# A nanobody against a polyketide cyclase/dehydrase

## The starting interface

The target is a polyketide cyclase/dehydrase, or possibly one domain of it, and the binder is a 115-residue nanobody. All structures and binding outcomes here are computed predictions, and none comes from an experiment.

Target sequence: MWTHEESIEIDATPAQVWAVFADVPGWQRWNAGIERIQLHGPFATGTTFTMQPPGTDAFVSTLIAVDEQQAFTDETLIDETRVVVDHRIEALSPRRVRVTYATQITGPEAASIGPQVTGDFGDVLRALKRIAEEAG

Starting nanobody: QVQLVESGGGLVQAGGSLRLSCAASGFTSPIILMAWYRQAPGKEREWVAAIETRDGSTKYADSVKGRFTISRDNAKNTVYLQMNSLKPEDTAVYYCYVVSRSEYWGQGTQVTVSA

Backbone model:
Amino acid sequence: MWTHEESIEIDATPAQVWAVFADVPGWQRWNAGIERIQLHGPFATGTTFTMQPPGTDAFVSTLIAVDEQQAFTDETLIDETRVVVDHRIEALSPRRVRVTYATQITGPEAASIGPQVTGDFGDVLRALKRIAEEAG
Amino acid sequence: QVQLVESGGGLVQAGGSLRLSCAASGFTSPIILMAWYRQAPGKEREWVAAIETRDGSTKYADSVKGRFTISRDNAKNTVYLQMNSLKPEDTAVYYCYVVSRSEYWGQGTQVTVSA
Repeated sequence: MWTHEESIEIDATPAQVWAVFADVPGWQRWNAGIERIQLHGPFATGTTFTMQPPGTDAFVSTLIAVDEQQAFTDETLIDETRVVVDHRIEALSPRRVRVTYATQITGPEAASIGPQVTGDFGDVLRALKRIAEEAG
Repeated sequence: QVQLVESGGGLVQAGGSLRLSCAASGFTSPIILMAWYRQAPGKEREWVAAIETRDGSTKYADSVKGRFTISRDNAKNTVYLQMNSLKPEDTAVYYCYVVSRSEYWGQGTQVTVSA
């Protein structure tokens, strides 16, 4: 099993961060790791989405949990390797949150895939912070 | 080169049925998902149904559950949408959507349901 966590504090409410998360088509505007994204239904547990990073093949992920204003979790299966990313919102005060991206990877390629999946999370979280604070 | 060819659209009375087909050709990598979207005049394109090729699992928009069925040919790259109990609000251009190394969109086939 390979795991990684990364967090950032954002001067926004849980609802403001959630509005950014729930706007899945809008993710490509602030997340440089996304060239194309297509949500195949509502932002809800069970919905799949197609995601394509710049210069790489597209893949399909499943929203396996969506807990409004608290967290969402996606799962991607690559052959026998399973990548799960949990996106948590923890309220610190009425207008300040901690957002954590927690990754768990299992299967034969976990150690080689892990750094590639999570390597840009610092930049992604800083971009999320900018967008969520601008909406506020 | 990749081609998506939709067929089966047309004019039908409310309560009727149509079967859409999308033949996918020219793919050099495995297809991982096939789906149908639709767009009514003046509205955004919306998802209708999807089928994953890995396990054959299917998902449907709430507005079409129980009336529409997505399926694919075992041997290949053809996806179908069986549309039963059609309503005027189902009137739209229906687009085939396929994911392989990239996403691909068909040119669309018109479905018109008269009252």

Residues are numbered sequentially along each chain, without an antibody numbering scheme.

The nanobody lies across several target strands and their adjoining loops. In CDR1, its I32 rests on target F59 and V60, and its L33 on V60. In CDR2, its R54 lies against target L77, while its K59 reaches G46. From the framework, Y37 hydrogen-bonds to target Q38 and H40, and W47 covers H40 and G41.

CDR3 supplies the rest. Nanobody Y97 meets target Q38, H40 and T50, and V99 sits on T50 and V60. Nanobody R101 engages target Q52, D57 and A58, S102 hydrogen-bonds to Q52, and E103 pairs with R36.

## The CDR2 loop

Problem: What happens when the nanobody takes the CDR2 mutation S57D?

Solution: The mutant is a better predicted binder and becomes the best design so far. Neither the serine nor the aspartate makes a lasting contact with the target, so the contacts do not explain the gain. An effect on loop shape or overall charge is possible.

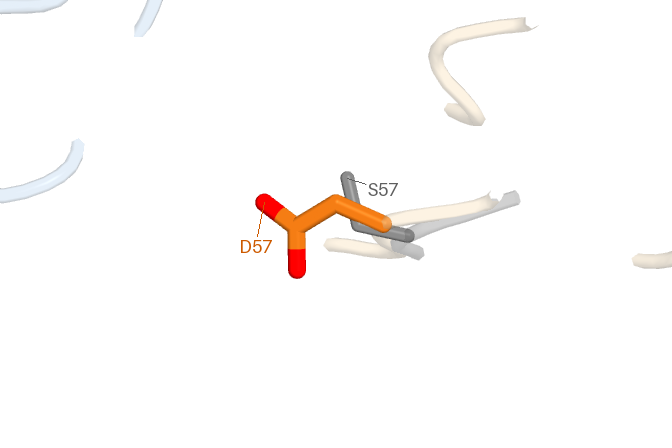
S57D, with no target residue near enough to draw; in the close-ups the old side chain is gray, the new one orange and target residues blue. Only one of the repeated predictions is pictured each time, with dashes for its possible hydrogen bonds; the discussion ignores those that don't recur across predictions.

Problem: With S57D in place, how does E52L in the same loop fare?

Solution: It is predicted to improve binding greatly, and it is carried forward. The glutamate only grazes target T48, V60 and T62, and the leucine grazes T48 and V60. Nearby, nanobody K59 stops packing against target G46 and recovers a hydrogen bond to its backbone. Valine and the threonine methyl groups make a fairly nonpolar surface, so the gain may come from removing a charge that has no partner there.

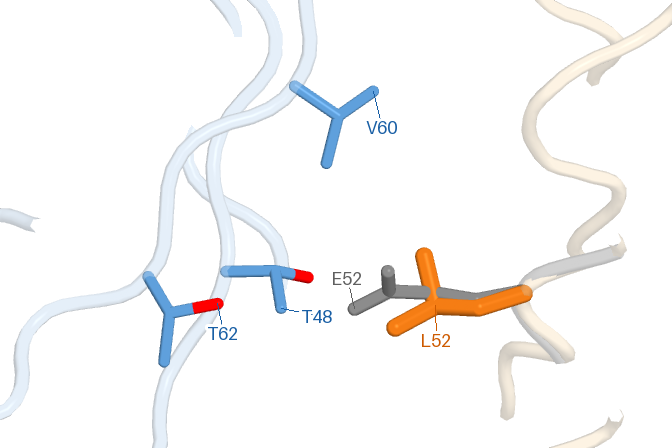
E52L beside target T48, V60 and T62.

## CDR3 and CDR2 along the target surface

Problem: What does the CDR3 mutation R101K do?

Solution: Predicted binding is about the same, and arginine stays. Lysine still lies against target D57, and the backbone at this position keeps its hydrogen bonds to target Q52 and A58. The salt bridge to D57 goes, while nanobody V99 picks up contact with target V60. That salt bridge seems dispensable, at least with another long, positive side chain in place.

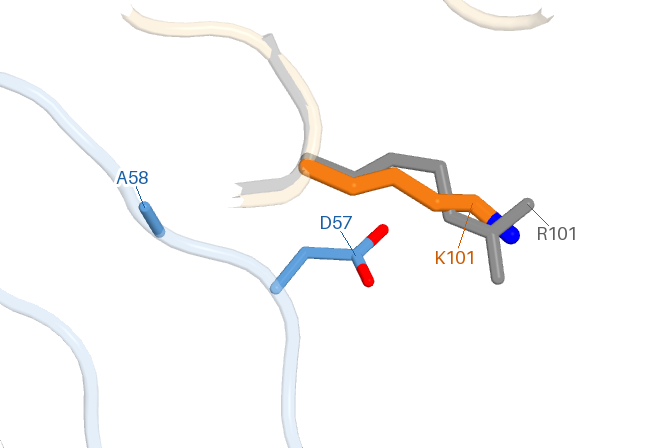
R101K beside target D57 and A58.

Problem: How does the design respond to Y97P, at the base of CDR3?

Solution: This mutation is expected to hurt badly and is dropped. Tyrosine lies against target Q38 and H40 and hydrogen-bonds to T50, whereas the mutant cannot be placed on the target with confidence. Proline offers neither an aromatic ring nor a hydroxyl, and it may also distort the nanobody's strand.

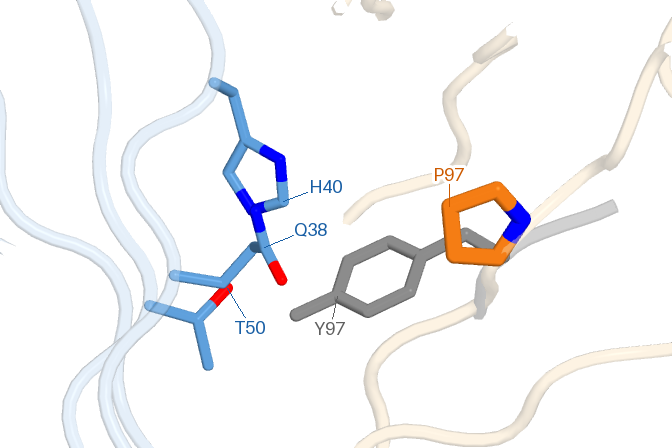
Y97P with target Q38, H40 and T50.

Problem: What follows from L52D in CDR2?

Solution: The mutant is a far poorer predicted binder, so leucine remains. Leucine lightly brushes target T48 and V60, and with aspartate no reliable binding arrangement emerges. Both acidic residues seen here do much worse than leucine, which suggests that this patch disfavors a negative charge.

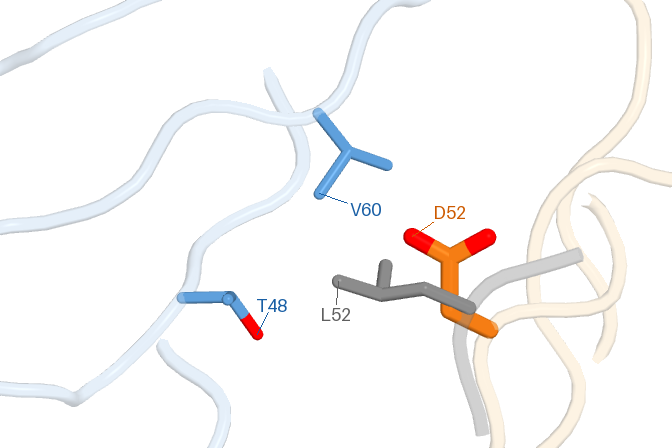
L52D near target T48 and V60.

Problem: What is the effect of Y97F in CDR3?

Solution: It is predicted to impair binding severely and is set aside. Phenylalanine keeps a ring that could lie against target Q38 and H40, yet the modelled complex becomes uncertain. The only group removed is the hydroxyl, which points to tyrosine's hydrogen bond with target T50 as an important anchor.

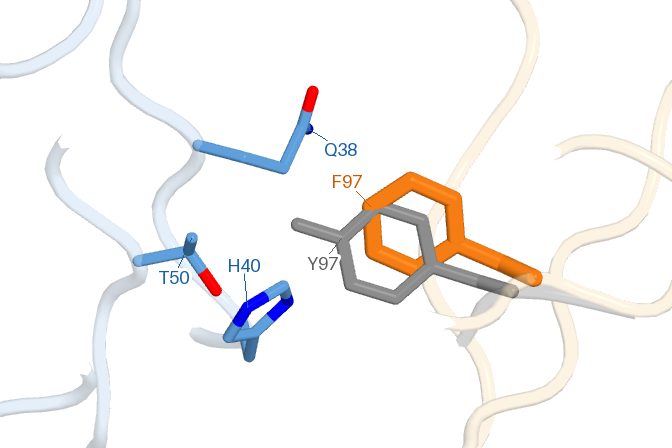
Y97F with target Q38, H40 and T50.

Problem: How does the CDR2 mutation K59P turn out?

Solution: A large loss of binding is predicted, and lysine is kept. Lysine donates a hydrogen bond to the backbone of target G46, while the proline mutant has no dependable placement. Proline both removes that donor and constrains the nanobody's backbone, and this mutant alone cannot separate the two effects.

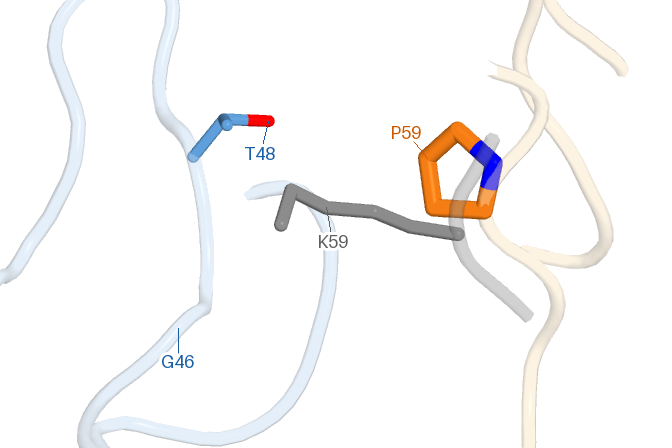
K59P near target G46 and T48.

## The CDR3 loop and the CDR2 patch

Problem: What does S102R in CDR3 bring?

Solution: It is expected to help, and it joins S57D and E52L in the best design so far. The serine by now only skims target Q52 and A58, and arginine does likewise. Next door, nanobody E103 gains packing against target R36. Arginine may steady the loop or suit the local charge, but its own contacts do not account for the gain.

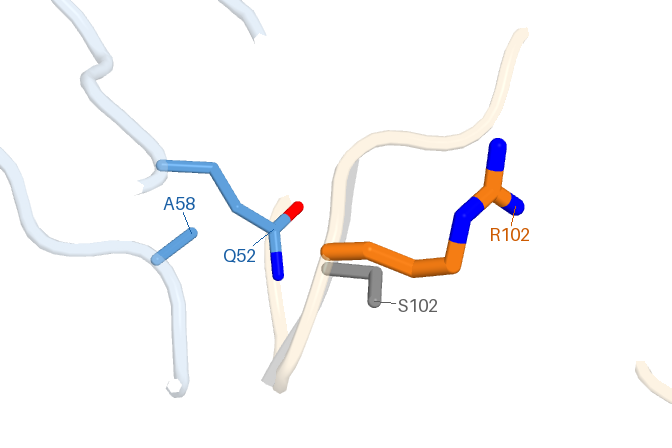
S102R near target Q52 and A58.

Problem: What if that position changes again, with R102Y?

Solution: The result is a much poorer predicted binder, and arginine holds its place. Arginine makes only glancing contact with target Q52 and A58, but with tyrosine the prediction no longer settles on a convincing complex. Small serine and flexible arginine are both accommodated, so a broad, rigid ring may fit this part of the loop badly.

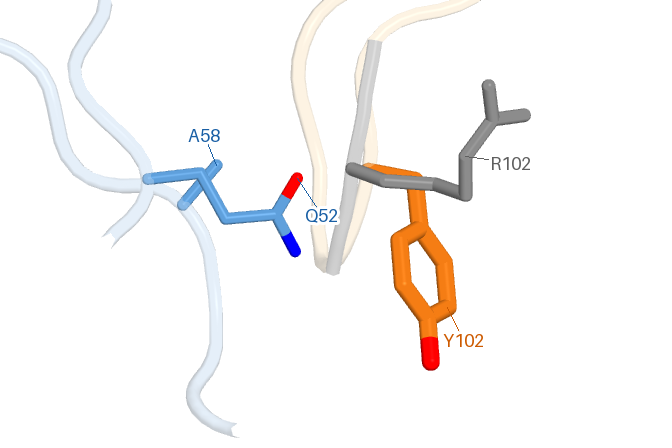
R102Y near target Q52 and A58.

Problem: Back in CDR2, what comes of L52F?

Solution: Phenylalanine is predicted to impair binding sharply and is not adopted. In the best design so far, leucine sits against target V60, whereas the mutant's position is unreliable. Nonpolar character is evidently not enough. Taken with the acidic variants, this suggests a space suited to an uncharged, medium-sized aliphatic side chain.

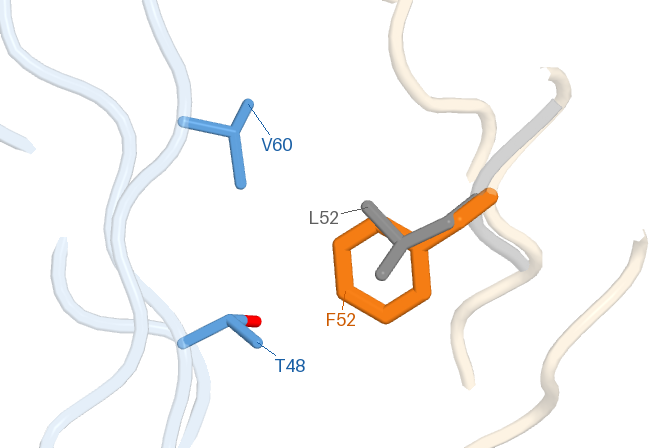
L52F near target T48 and V60, with the mutant laid onto the earlier design's pose.

Problem: How does the nanobody fare with E103I in CDR3?

Solution: The mutation is expected to hurt greatly, so glutamate stays. Glutamate lies against target R36 and forms a salt bridge with it, and the isoleucine mutant yields no trustworthy complex. Isoleucine cannot offset the arginine's positive charge, so the missing ion pair is a likely cause.

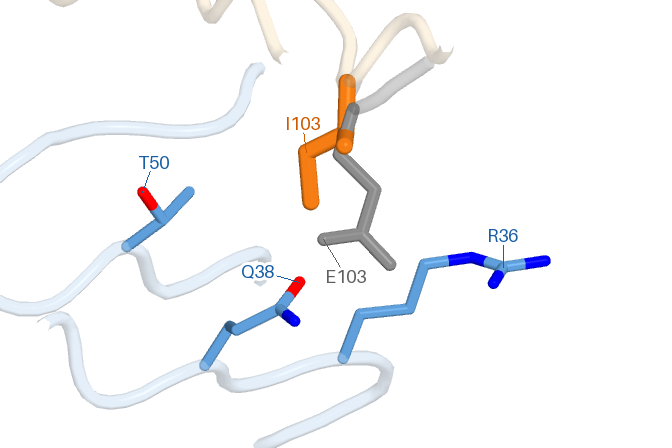
E103I with target R36, Q38 and T50.

Problem: What difference does the CDR3 mutation R101M make?

Solution: This mutant is a far poorer predicted binder and is discarded. Methionine still rests on target D57, and the backbone hydrogen bond to target A58 survives. However, the salt bridge to D57 and the backbone's hydrogen bond to target Q52 both disappear. Lysine also lacks the salt bridge without penalty, so the damage may reflect the missing positive charge, the lost Q52 bond or both.

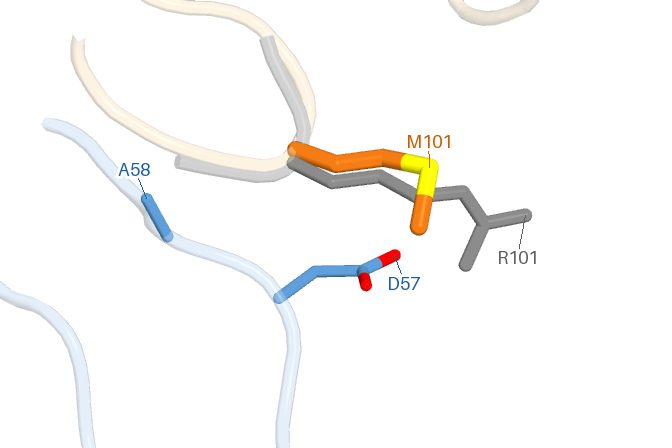
R101M beside target D57 and A58.

## CDR1 and the surrounding loops

Problem: What happens with I32K in CDR1?

Solution: Predicted binding is essentially unchanged, and isoleucine is retained. Its packing against target F59 and V60 gives way to a hydrogen bond from lysine to the backbone of target A58. Nanobody L52 also gains contact with target T48. The new interactions appear to balance the old, so this position can work in either a polar or a nonpolar way.

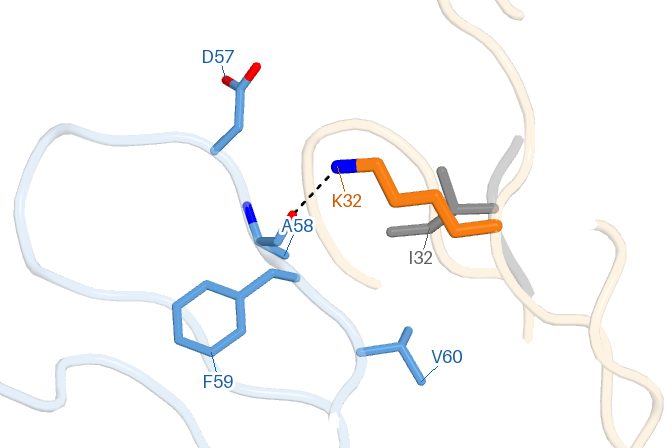
I32K with target D57, A58, F59 and V60.

Problem: How does R101Q in CDR3 compare with the best design so far?

Solution: It is predicted to impair binding, though less than methionine does, and arginine remains. The backbone keeps its hydrogen bonds to target Q52 and A58, but glutamine neither packs against target D57 nor forms a salt bridge with it. Both neutral replacements do worse while lysine holds level, which suggests that a positive charge is useful near this aspartate.

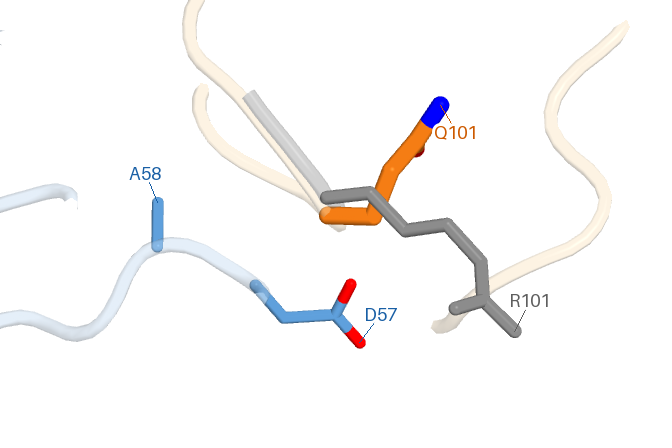
R101Q beside target D57 and A58.

Problem: What is the result of K59S in CDR2?

Solution: The mutation is expected to make little difference, and the design keeps lysine. Lysine hydrogen-bonds to the backbone of target G46 and lies against T48, while serine makes no persistent contact. These interactions therefore seem to contribute little, and the loss with proline more likely comes from its effect on the nanobody's backbone.

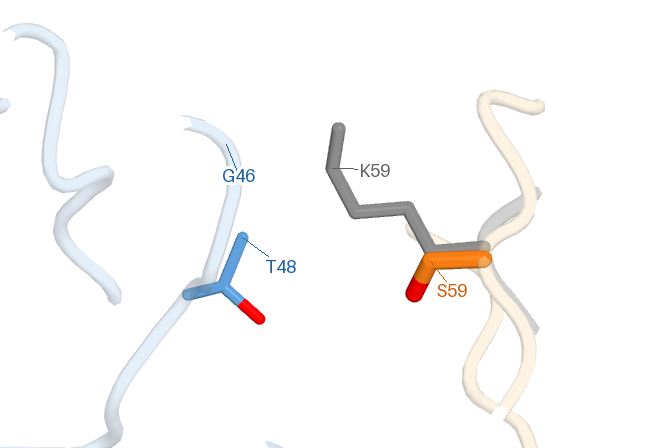
K59S near target G46 and T48.

Problem: What does L33E do in CDR1?

Solution: Glutamate is expected to hurt considerably and is left out. Leucine nestles against target H40 and V60, whereas the mutant has no well-defined placement. The change probably trades close nonpolar packing for a partly buried charge, echoing the acidic residues at nanobody position 52, which also faces target V60.

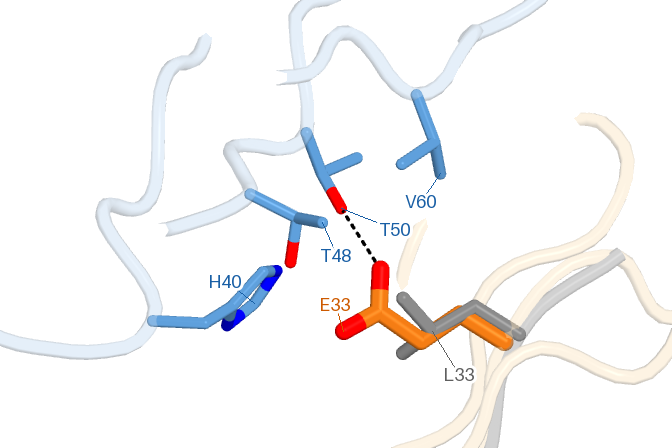
L33E with target H40, T48, T50 and V60.

## The whole interface

The best design overall carries E52L, S57D and S102R. It is a far better predicted binder than the starting nanobody, and its interface is modelled with confidence.

Final nanobody: QVQLVESGGGLVQAGGSLRLSCAASGFTSPIILMAWYRQAPGKEREWVAAILTRDGDTKYADSVKGRFTISRDNAKNTVYLQMNSLKPEDTAVYYCYVVSRREYWGQGTQVTVSA

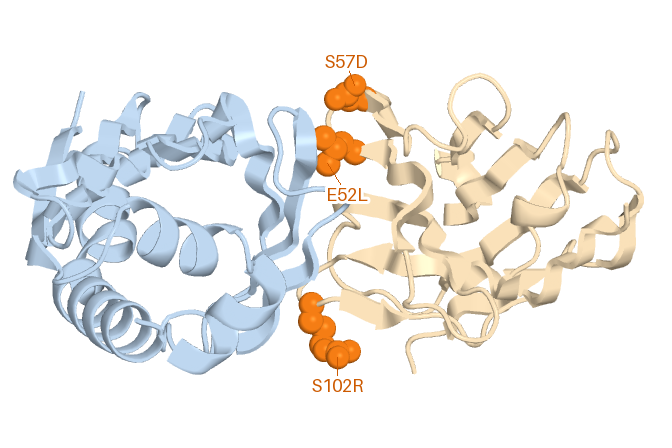
The final complex, with the target pale blue, the nanobody pale orange and the side chains that differ from the start as orange spheres.

The predictions favor a nonpolar patch over target V60, flanked by specific polar contacts. Leucine suits nanobody positions 33 and 52. Position 97 calls for tyrosine, with its ring against target Q38 and H40 and its hydroxyl bonded to T50. Glutamate at nanobody position 103 pairs with target R36, and arginine or lysine at 101 faces target D57 while the backbone bonds to Q52 and A58. Nanobody Y37, W47, R54, V99 and W105 also touch the target, but their importance is untested.

Aspartate at nanobody position 57 and arginine at 102 are favored despite little or no direct contact. There is some freedom at 32, which accepts lysine, and at 59, which accepts serine. The predictions argue against acidic residues at 33 or 52, aromatic rings at 52 or 102, proline at 59 or 97, removing the hydroxyl at 97, and neutral replacements at 101 or 103.